Reshaping a nanobody against an RHS repeat protein

The target is an RHS repeat protein from a Verrucomicrobiota bacterium, possibly a single domain of it: MSMHPDGSRTVYNFDPPQHKAVATTTDADGKLRETIRYELDDAGRFSSAEISGPDNRIRLRSRYKYDDAGRILEETQSVPDGTLQHKIVYNYDSSGKQTGYSIFDASGKIVGGKGAAVVRASPSPKPREKTRR

The starting nanobody, numbered sequentially along its chain: EVQLVESGGGLVQAGGSLRLSCAASGSIDNLLTIGWYRQAPGKQRVVVASIIMDSYLRYSNSVKGRFTISRDNAKNTVYLQMNSLKPEDTAVYYCWLATFSPLEYWGQGTQVTVSS

A model of the two together, with the target as the first chain:
């Protein structure tokens, strides 16, 4: 269970019949705000997610990509028709410690992030998303 | 912040046993999965065993029936009991955990060497 600064709460469960992990967030009044249903890979890491609002309609889908060392590299978020909304790229120092992330919009423009730098500082970054065209 | 420290590696003859330990420092909130990866020389790092949501155990096919993963929540420690060891189990073994955030933490690794 996680309590957030705005008084909302997130509860995490595993759904054995569907083989999914589930995060349920309620607001400070206890009303449902969001449900995230995660698919897990063989290692027990996220492979995809479906984000639903209080009406249980899917608003976003996430896909996760990992580097060769097994660390989370990026997450892409799309609306149900497949249109990209955001891409989150995770940053690491030379010891493998996660130092932050950058959020890109569909045009590739940085719109948010956390950590020491929003721009990648890795000396040997993986190839970025494929060229448009 | 979580730090992971492995111990229990070493040299052992084929057919022997070892027990790896991973101590997690700090408070682990929103734990998704904790487990073990290994990396043999010249190979990619691959999962060995994991505990999902502190309830569901998964094992790679190469270790099923020989390895057992367990966790002592009071000591914030995860264990890998490795029995009937084979030379192909020789690798650096990494403790690993993931949270729903999704934050990941990796240990520095402990060498296991199984002689024929």
């Amino acid at each position: 269970m996680s309590m957030h600064p705005d008084g909302s709460r997130t509860v995490y469960n595993f759904d054995p019949p569907q083989h999914k992990a589930v995060a349920t967030t309620t607001d400070a009044d206890g009303k449902l705000r969001e449900t995230i249903r995660y698919e897990l890979d063989d290692a027990g890491r996220f492979s995809s997610a479906e984000i639903s609002g209080p009406d249980n309609r899917i608003r976003l889908r996430s896909r996760y990509k990992y580097d060769d060392a097994g660390r989370i590299l990026e997450e892409t978020q799309s609306v149900p028709d497949g249109t990209l909304q955001h891409k989150i790229v995770y940053n690491y120092d030379s010891s493998g410690k996660q130092t932050g992330y950058s959020i890109f919009d569909a045009s590739g423009k940085i719109v948010g992030g956390k950590g020491a730098a929003v721009v990648r500082a890795s000396p040997s970054p993986k190839p970025r998303e494929k060229t448009r065209r | 912040e979580v730090q992971l420290v492995e111990s229990g590696g070493g040299l052992v003859q084929a057919g022997g046993s070892l027990r790896l330990s991973c101590a997690a420092s700090g408070s682990i909130d929103n734990l998704l999965t904790i487990g073990w990866y290994r990396q043999a020389p010249g190979k990619q790092r691959v999962v060995v065993a994991s505990i999902i949501m502190d309830s569901y155990l998964r094992y790679s096919n190469s270790v099923k029936g020989r390895f057992t993963i367990s966790r002592d929540n009071a000591k914030n420690t995860v264990y890998l009991q490795m029995n009937s060891l084979k030379p192909e189990d020789t690798a650096v073994y990494y403790c690993w955990l993931a949270t729903f955030s999704p934050l990941e933490y990796w240990g520095q690794g402990t060498q296991v060497t199984v002689s024929s």

Every structure and outcome here is a computer prediction, not a laboratory measurement.

We begin with the binder replacements Ile52→Leu and Phe100→Ala. Ile52, in CDR2, rests against the target's Phe14 and Gly44, while Phe100, in CDR3, sits among its Tyr12, Ala21, Tyr38 and Phe46. The modelled interface deteriorates sharply, and no reliable arrangement emerges. Removing a ring from such aromatic surroundings is a plausible cause, but we cannot separate the two changes.

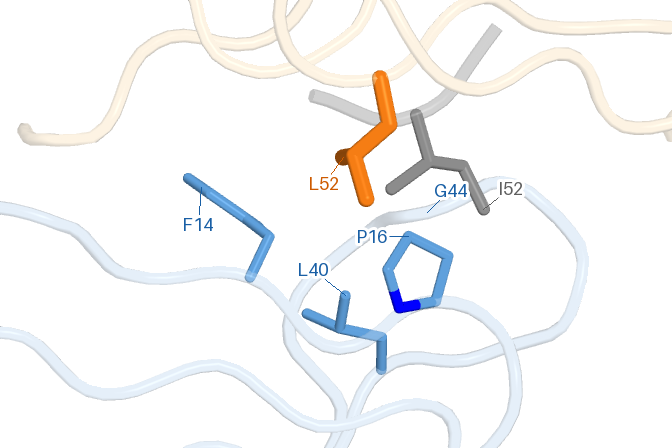
Ile52→Leu near the target's Phe14, Leu40 and Gly44, with the old side chain gray, the new one orange and target residues blue. These views use one predicted model apiece and draw its polar contacts as dashes; the discussion ignores those that don't recur across predictions.

Next come Arg58→Gln in CDR2 and Leu103→Arg in CDR3. Arg58 only brushes the target's Asp41 and Asp42, and Leu103 grazes its Gln98. This design is predicted to bind better and becomes the baseline. Gln58 hydrogen-bonds to the target's His19 and the backbone of Asp42, and Arg103 to its Gln98. Turning glancing contacts into polar bonds probably helps, though either replacement could be responsible.

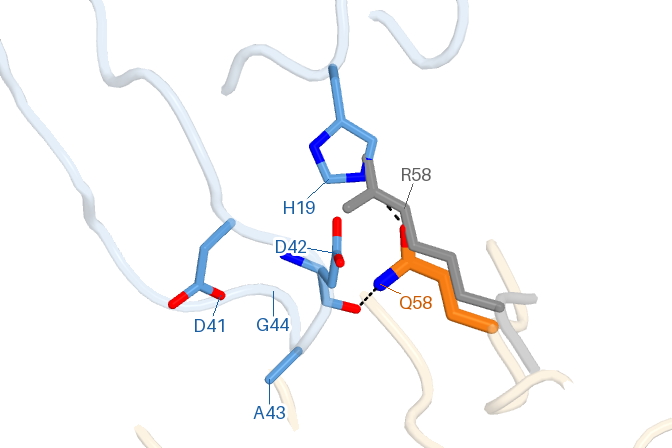
Arg58→Gln beside the target's His19, Asp41 and Asp42.

The third trial is Phe100→Asn, at the ring lying against the target's Tyr12, Ala21, Tyr38 and Phe46. It is predicted to be severely damaging, leaving no dependable binding position. A small polar amide is probably a poor substitute for a broad hydrophobic face.

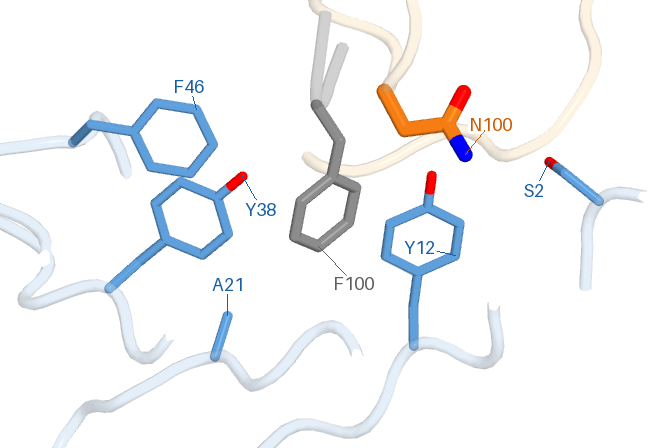
Phe100→Asn, overlaid on the earlier design's pose, among the target's Tyr12, Ala21, Tyr38 and Phe46.

Now we pair Thr33→Asp with Pro102→Val. Thr33, in CDR1, nestles against the target's Gly44 and hydrogen-bonds to its backbone; Pro102, in CDR3, meets the target's Phe46, Ile72 and Tyr90. Predicted binding is far worse, and the placement becomes uncertain. Aspartate may bring an unwelcome charge to a close contact, or CDR3 may miss proline's rigidity.

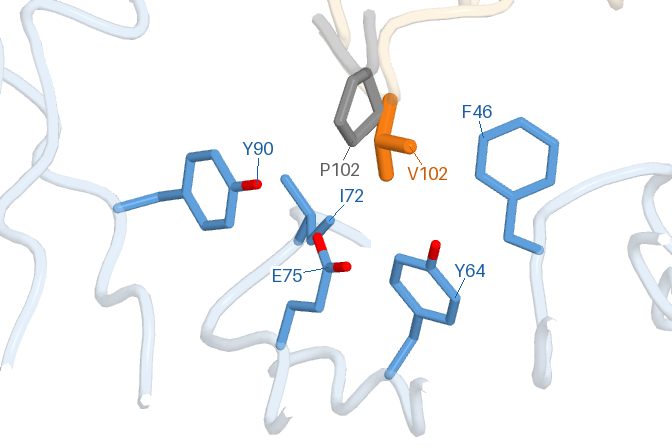
Pro102→Val, superimposed on the earlier design's pose, near the target's Phe46, Ile72 and Tyr90.

Consider Gln58→Tyr together with Phe100→Tyr. Gln58 bonds to the target's His19 and Asp42, and Phe100 occupies its aromatic patch. The modelled interface deteriorates greatly. Tyr58 leans on the target's Asp42 and Ala43 without glutamine's hydrogen bonds. Tyr100 gains Ala23 and a backbone-mediated bond with Tyr38, but leaves Phe46. The binder's Ile52 and Pro102 also lose the target's Leu40 and Ile72, respectively, suggesting a shift that either tyrosine might cause.

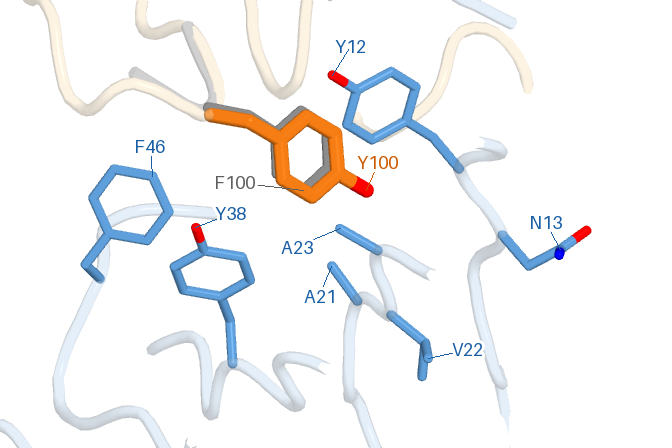
Phe100→Tyr with the target's Tyr12, Ala21, Ala23, Tyr38 and Phe46.

In CDR1 we try Asn30→His. The asparagine hydrogen-bonds to the target's Ser2 and lies against Tyr12. The variant is predicted to bind much worse, with no trustworthy pose. Histidine can also form hydrogen bonds, but its bulkier ring may not fit where the amide does.

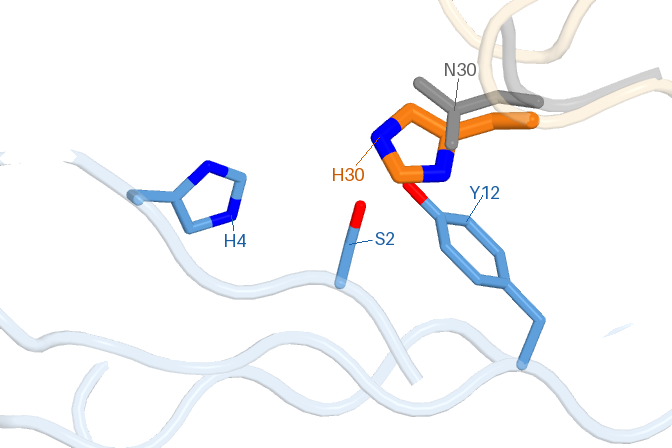
Asn30→His near the target's Ser2, His4 and Tyr12.

Thr33→Ile changes the residue that both touches and hydrogen-bonds to the target's Gly44. The prediction is heavily damaging, and the nanobody has no clear placement. Isoleucine keeps threonine's branching but is larger and lacks the hydroxyl, so this spot seems to need a small hydrogen-bonding group.

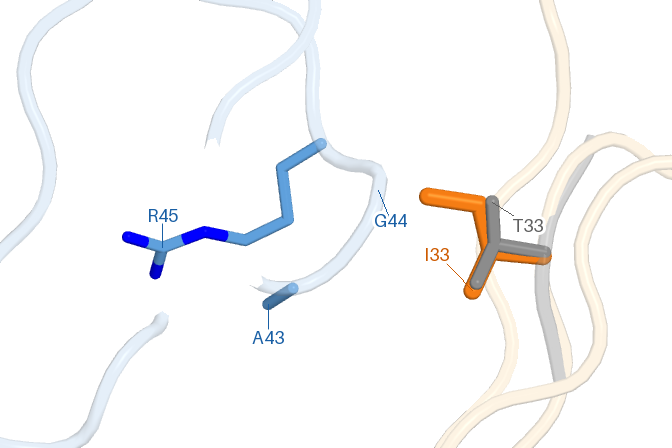
Thr33→Ile, laid onto the earlier design's pose, beside the target's Ala43, Gly44 and Arg45.

We turn to Glu104→Gln in CDR3. The glutamate lies along the target's Arg71 and Ile72 and bonds to the Ile72 backbone. Here the modelled interface improves, and we carry the replacement forward. Gln104 keeps those contacts, adds a hydrogen bond to the target's Gly70 backbone, and uses its own backbone to bond with Gln98. The likely advantage is that an amide can donate to a backbone carbonyl, which a carboxylate cannot.

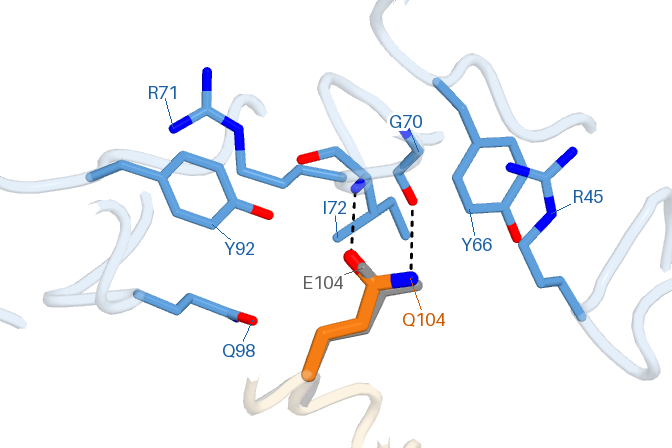
Glu104→Gln with the target's Gly70, Arg71, Ile72 and Gln98.

With Met53→Ile, we alter a CDR2 side chain that stretches across the target's Tyr12, Asn13 and Phe14. Binding is predicted to be worse. Ile53 no longer reaches Tyr12. Elsewhere the binder's Tyr37 picks up the target's Ala43, but Leu32 loses its Leu40 contact and Gln104 its bonds to Gly70 and Ile72. Methionine's length and flexibility probably suit this strand better than a short, branched chain.

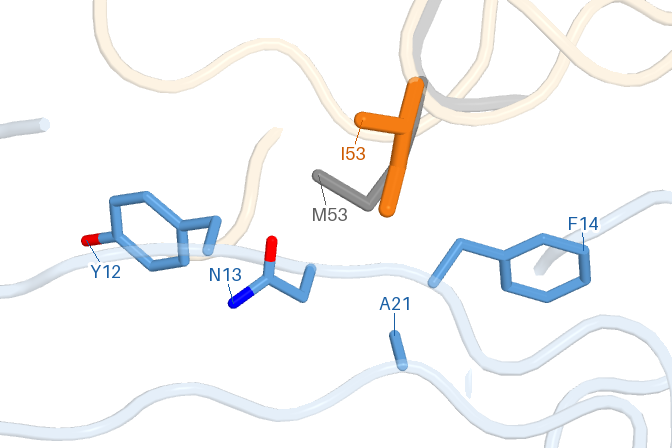
Met53→Ile along the target's Tyr12, Asn13 and Phe14.

The next trial combines Arg103→Leu and Gln104→Glu, both starting residues. Arg103 bonds to the target's Gln98 backbone, and Gln104 links to its Gly70, Ile72 and Gln98. The modelled interface deteriorates. Leu103 hardly meets Gln98, and Glu104 keeps its Arg71 and Ile72 contacts but drops the other bonds. This agrees with the preference for glutamine at 104, without telling us what Arg103 contributes alone.

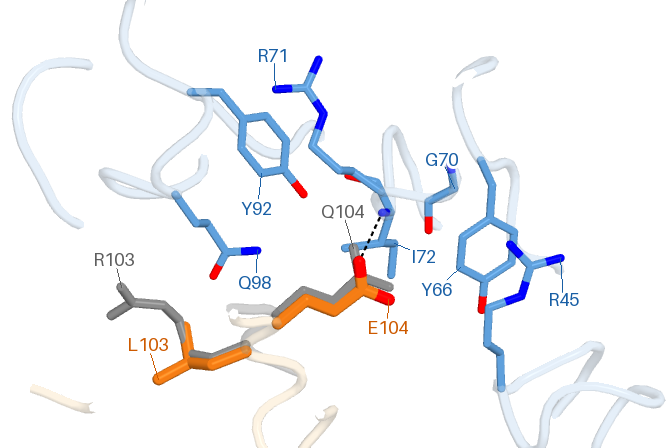
Gln104→Glu and Arg103→Leu near the target's Gly70, Arg71, Ile72 and Gln98.

Ala98→Leu enlarges a binder residue in CDR3 that has no consistent contact with the target. It is predicted to be advantageous and joins the baseline. Leu98 reaches the target's Arg45 and Phe46, apparently filling unused space with hydrophobic surface.

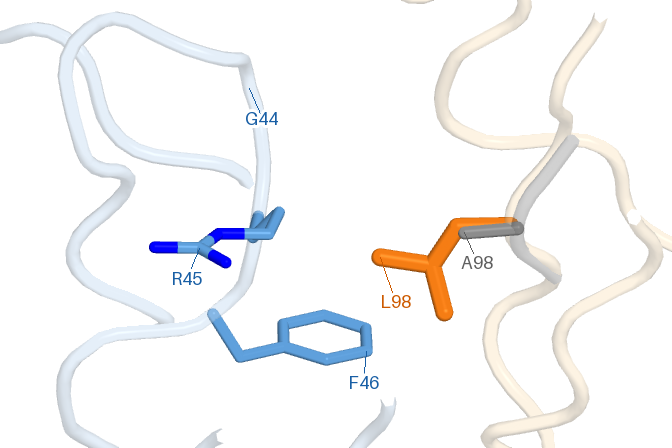
Ala98→Leu beside the target's Gly44, Arg45 and Phe46.

Then we have Ser50→Ala in CDR2 and Ser101→Glu in CDR3. Ser50 hydrogen-bonds to the target's Ala43 backbone, while Ser101 just skims its Arg128. The pair is predicted to be tolerated, with essentially no change, so the baseline stays. Ala50 loses the hydrogen bond, and Glu101 forms a salt bridge with the target's Lys114. These effects may cancel, or both may be small.

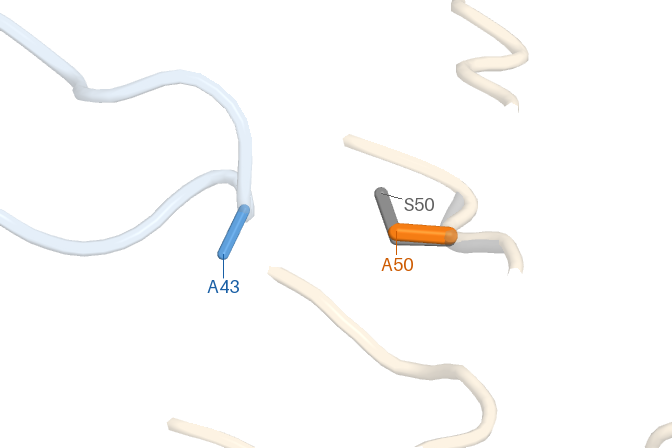
Ser50→Ala next to the target's Ala43.

Take Pro102→Leu. The proline fits against the target's Phe46, Ile72 and Tyr90, and its backbone bonds with Gln98. The model predicts worse binding. Leu102 keeps Phe46 and finds Tyr64 but gives up the rest, while the binder's Leu98 and Arg103 lose the target's Phe46 and Gln98, respectively. Proline probably holds the loop in a shape that serves its neighbors too.

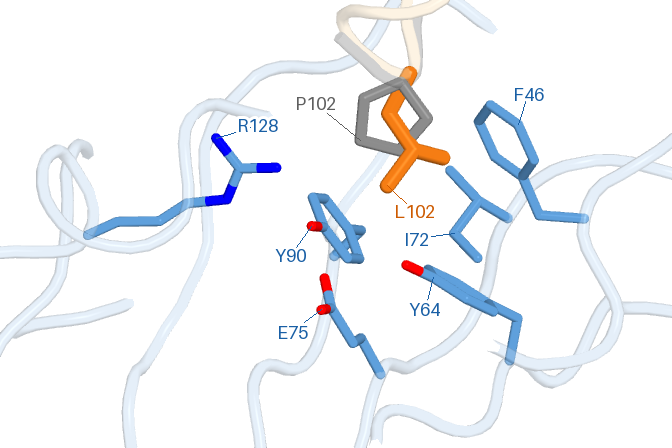
Pro102→Leu among the target's Phe46, Tyr64, Ile72 and Tyr90.

Phe100→Leu puts an aliphatic chain where the ring meets the target's Tyr12, Ala21, Tyr38 and Phe46. The modelled interface deteriorates steeply. Leu100 still touches the aromatic residues but misses Ala21, and the binder's Gln58 now touches the target's Asp42 without bonding to it. Hydrophobicity alone seems insufficient; phenylalanine's size and flat shape probably matter.

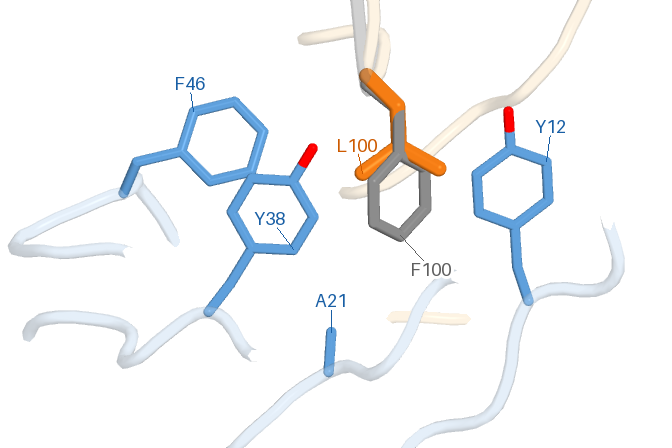
Phe100→Leu with the target's Tyr12, Ala21, Tyr38 and Phe46.

In CDR1, Leu32→Phe changes a residue seated on the target's Leu40 and Phe46. This design is predicted to bind far worse. Phe32 keeps both and adds Phe14 and Ala21, while the binder's Asn30 gains a bond to the target's Tyr12 and Pro102 reaches its Tyr64. However, the binder's Thr33 and Ser50 lose their bonds to the target's Gly44 and Ala43. The larger ring may wedge that loop away, costing more than the added packing returns.

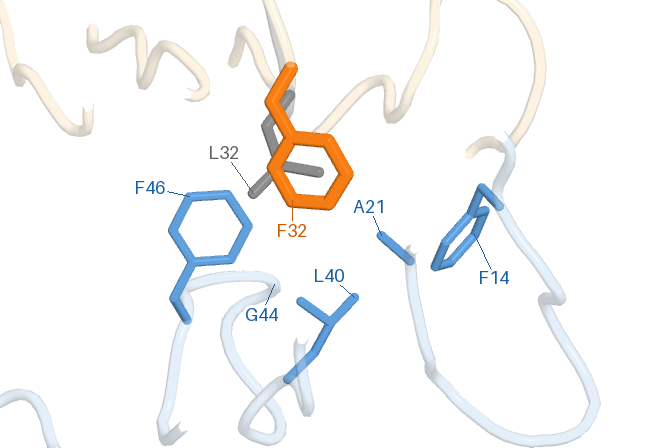
Leu32→Phe near the target's Phe14, Ala21, Leu40, Gly44 and Phe46.

Thr99→Ile and Ser101→Ala alter CDR3 residues that only graze the target's Phe46 and Arg128, respectively. Together they are predicted to be very damaging. Ile99 still scarcely touches Phe46, and Ala101 makes no lasting contact. The contacts do not explain a loss this large.

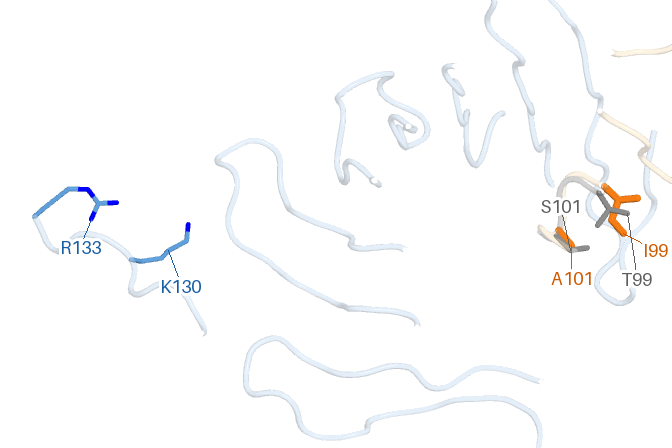
Thr99→Ile and Ser101→Ala with the target's Lys130 and Arg133.

The best design overall carries Arg58→Gln, Ala98→Leu, Leu103→Arg and Glu104→Gln. Its interface is modelled with confidence, and it is predicted to bind far better than the starting nanobody.

Its sequence is: EVQLVESGGGLVQAGGSLRLSCAASGSIDNLLTIGWYRQAPGKQRVVVASIIMDSYLQYSNSVKGRFTISRDNAKNTVYLQMNSLKPEDTAVYYCWLLTFSPRQYWGQGTQVTVSS

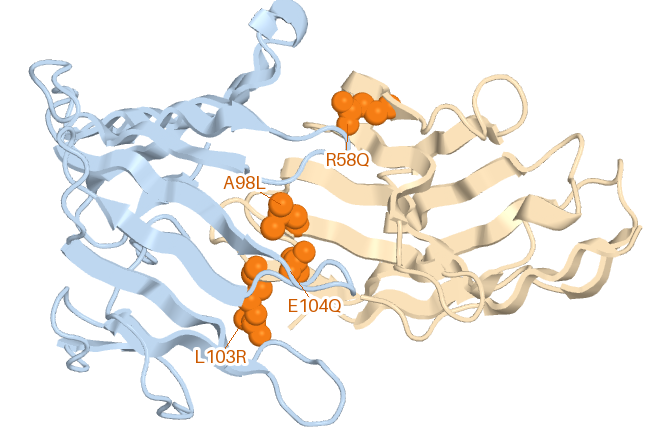
The whole final complex, with the target pale blue, the binder pale orange and side chains that differ from the start as orange spheres.

So what does this target want? The predictions favor closely fitted hydrophobic residues around its Tyr12, Phe14 and Phe46: on the binder, phenylalanine at 100, leucine at 32 and 98, flexible methionine at 53 and rigid proline at 102. They also favor neutral hydrogen-bonding side chains, with Asn30 facing the target's Ser2, and Thr33 and Gln104 facing its backbone at Gly44 and Gly70 to Ile72. The binder's Gln58 and Arg103 are favored as a pair.

The predictions argue against shrinking the binder's Phe100, adding bulk at 30, 32 or 33, shortening Met53, restoring the charge at 104, or making 99 and 101 hydrophobic together. In these models, extra contact pays when it leaves the existing packing and hydrogen bonds in place.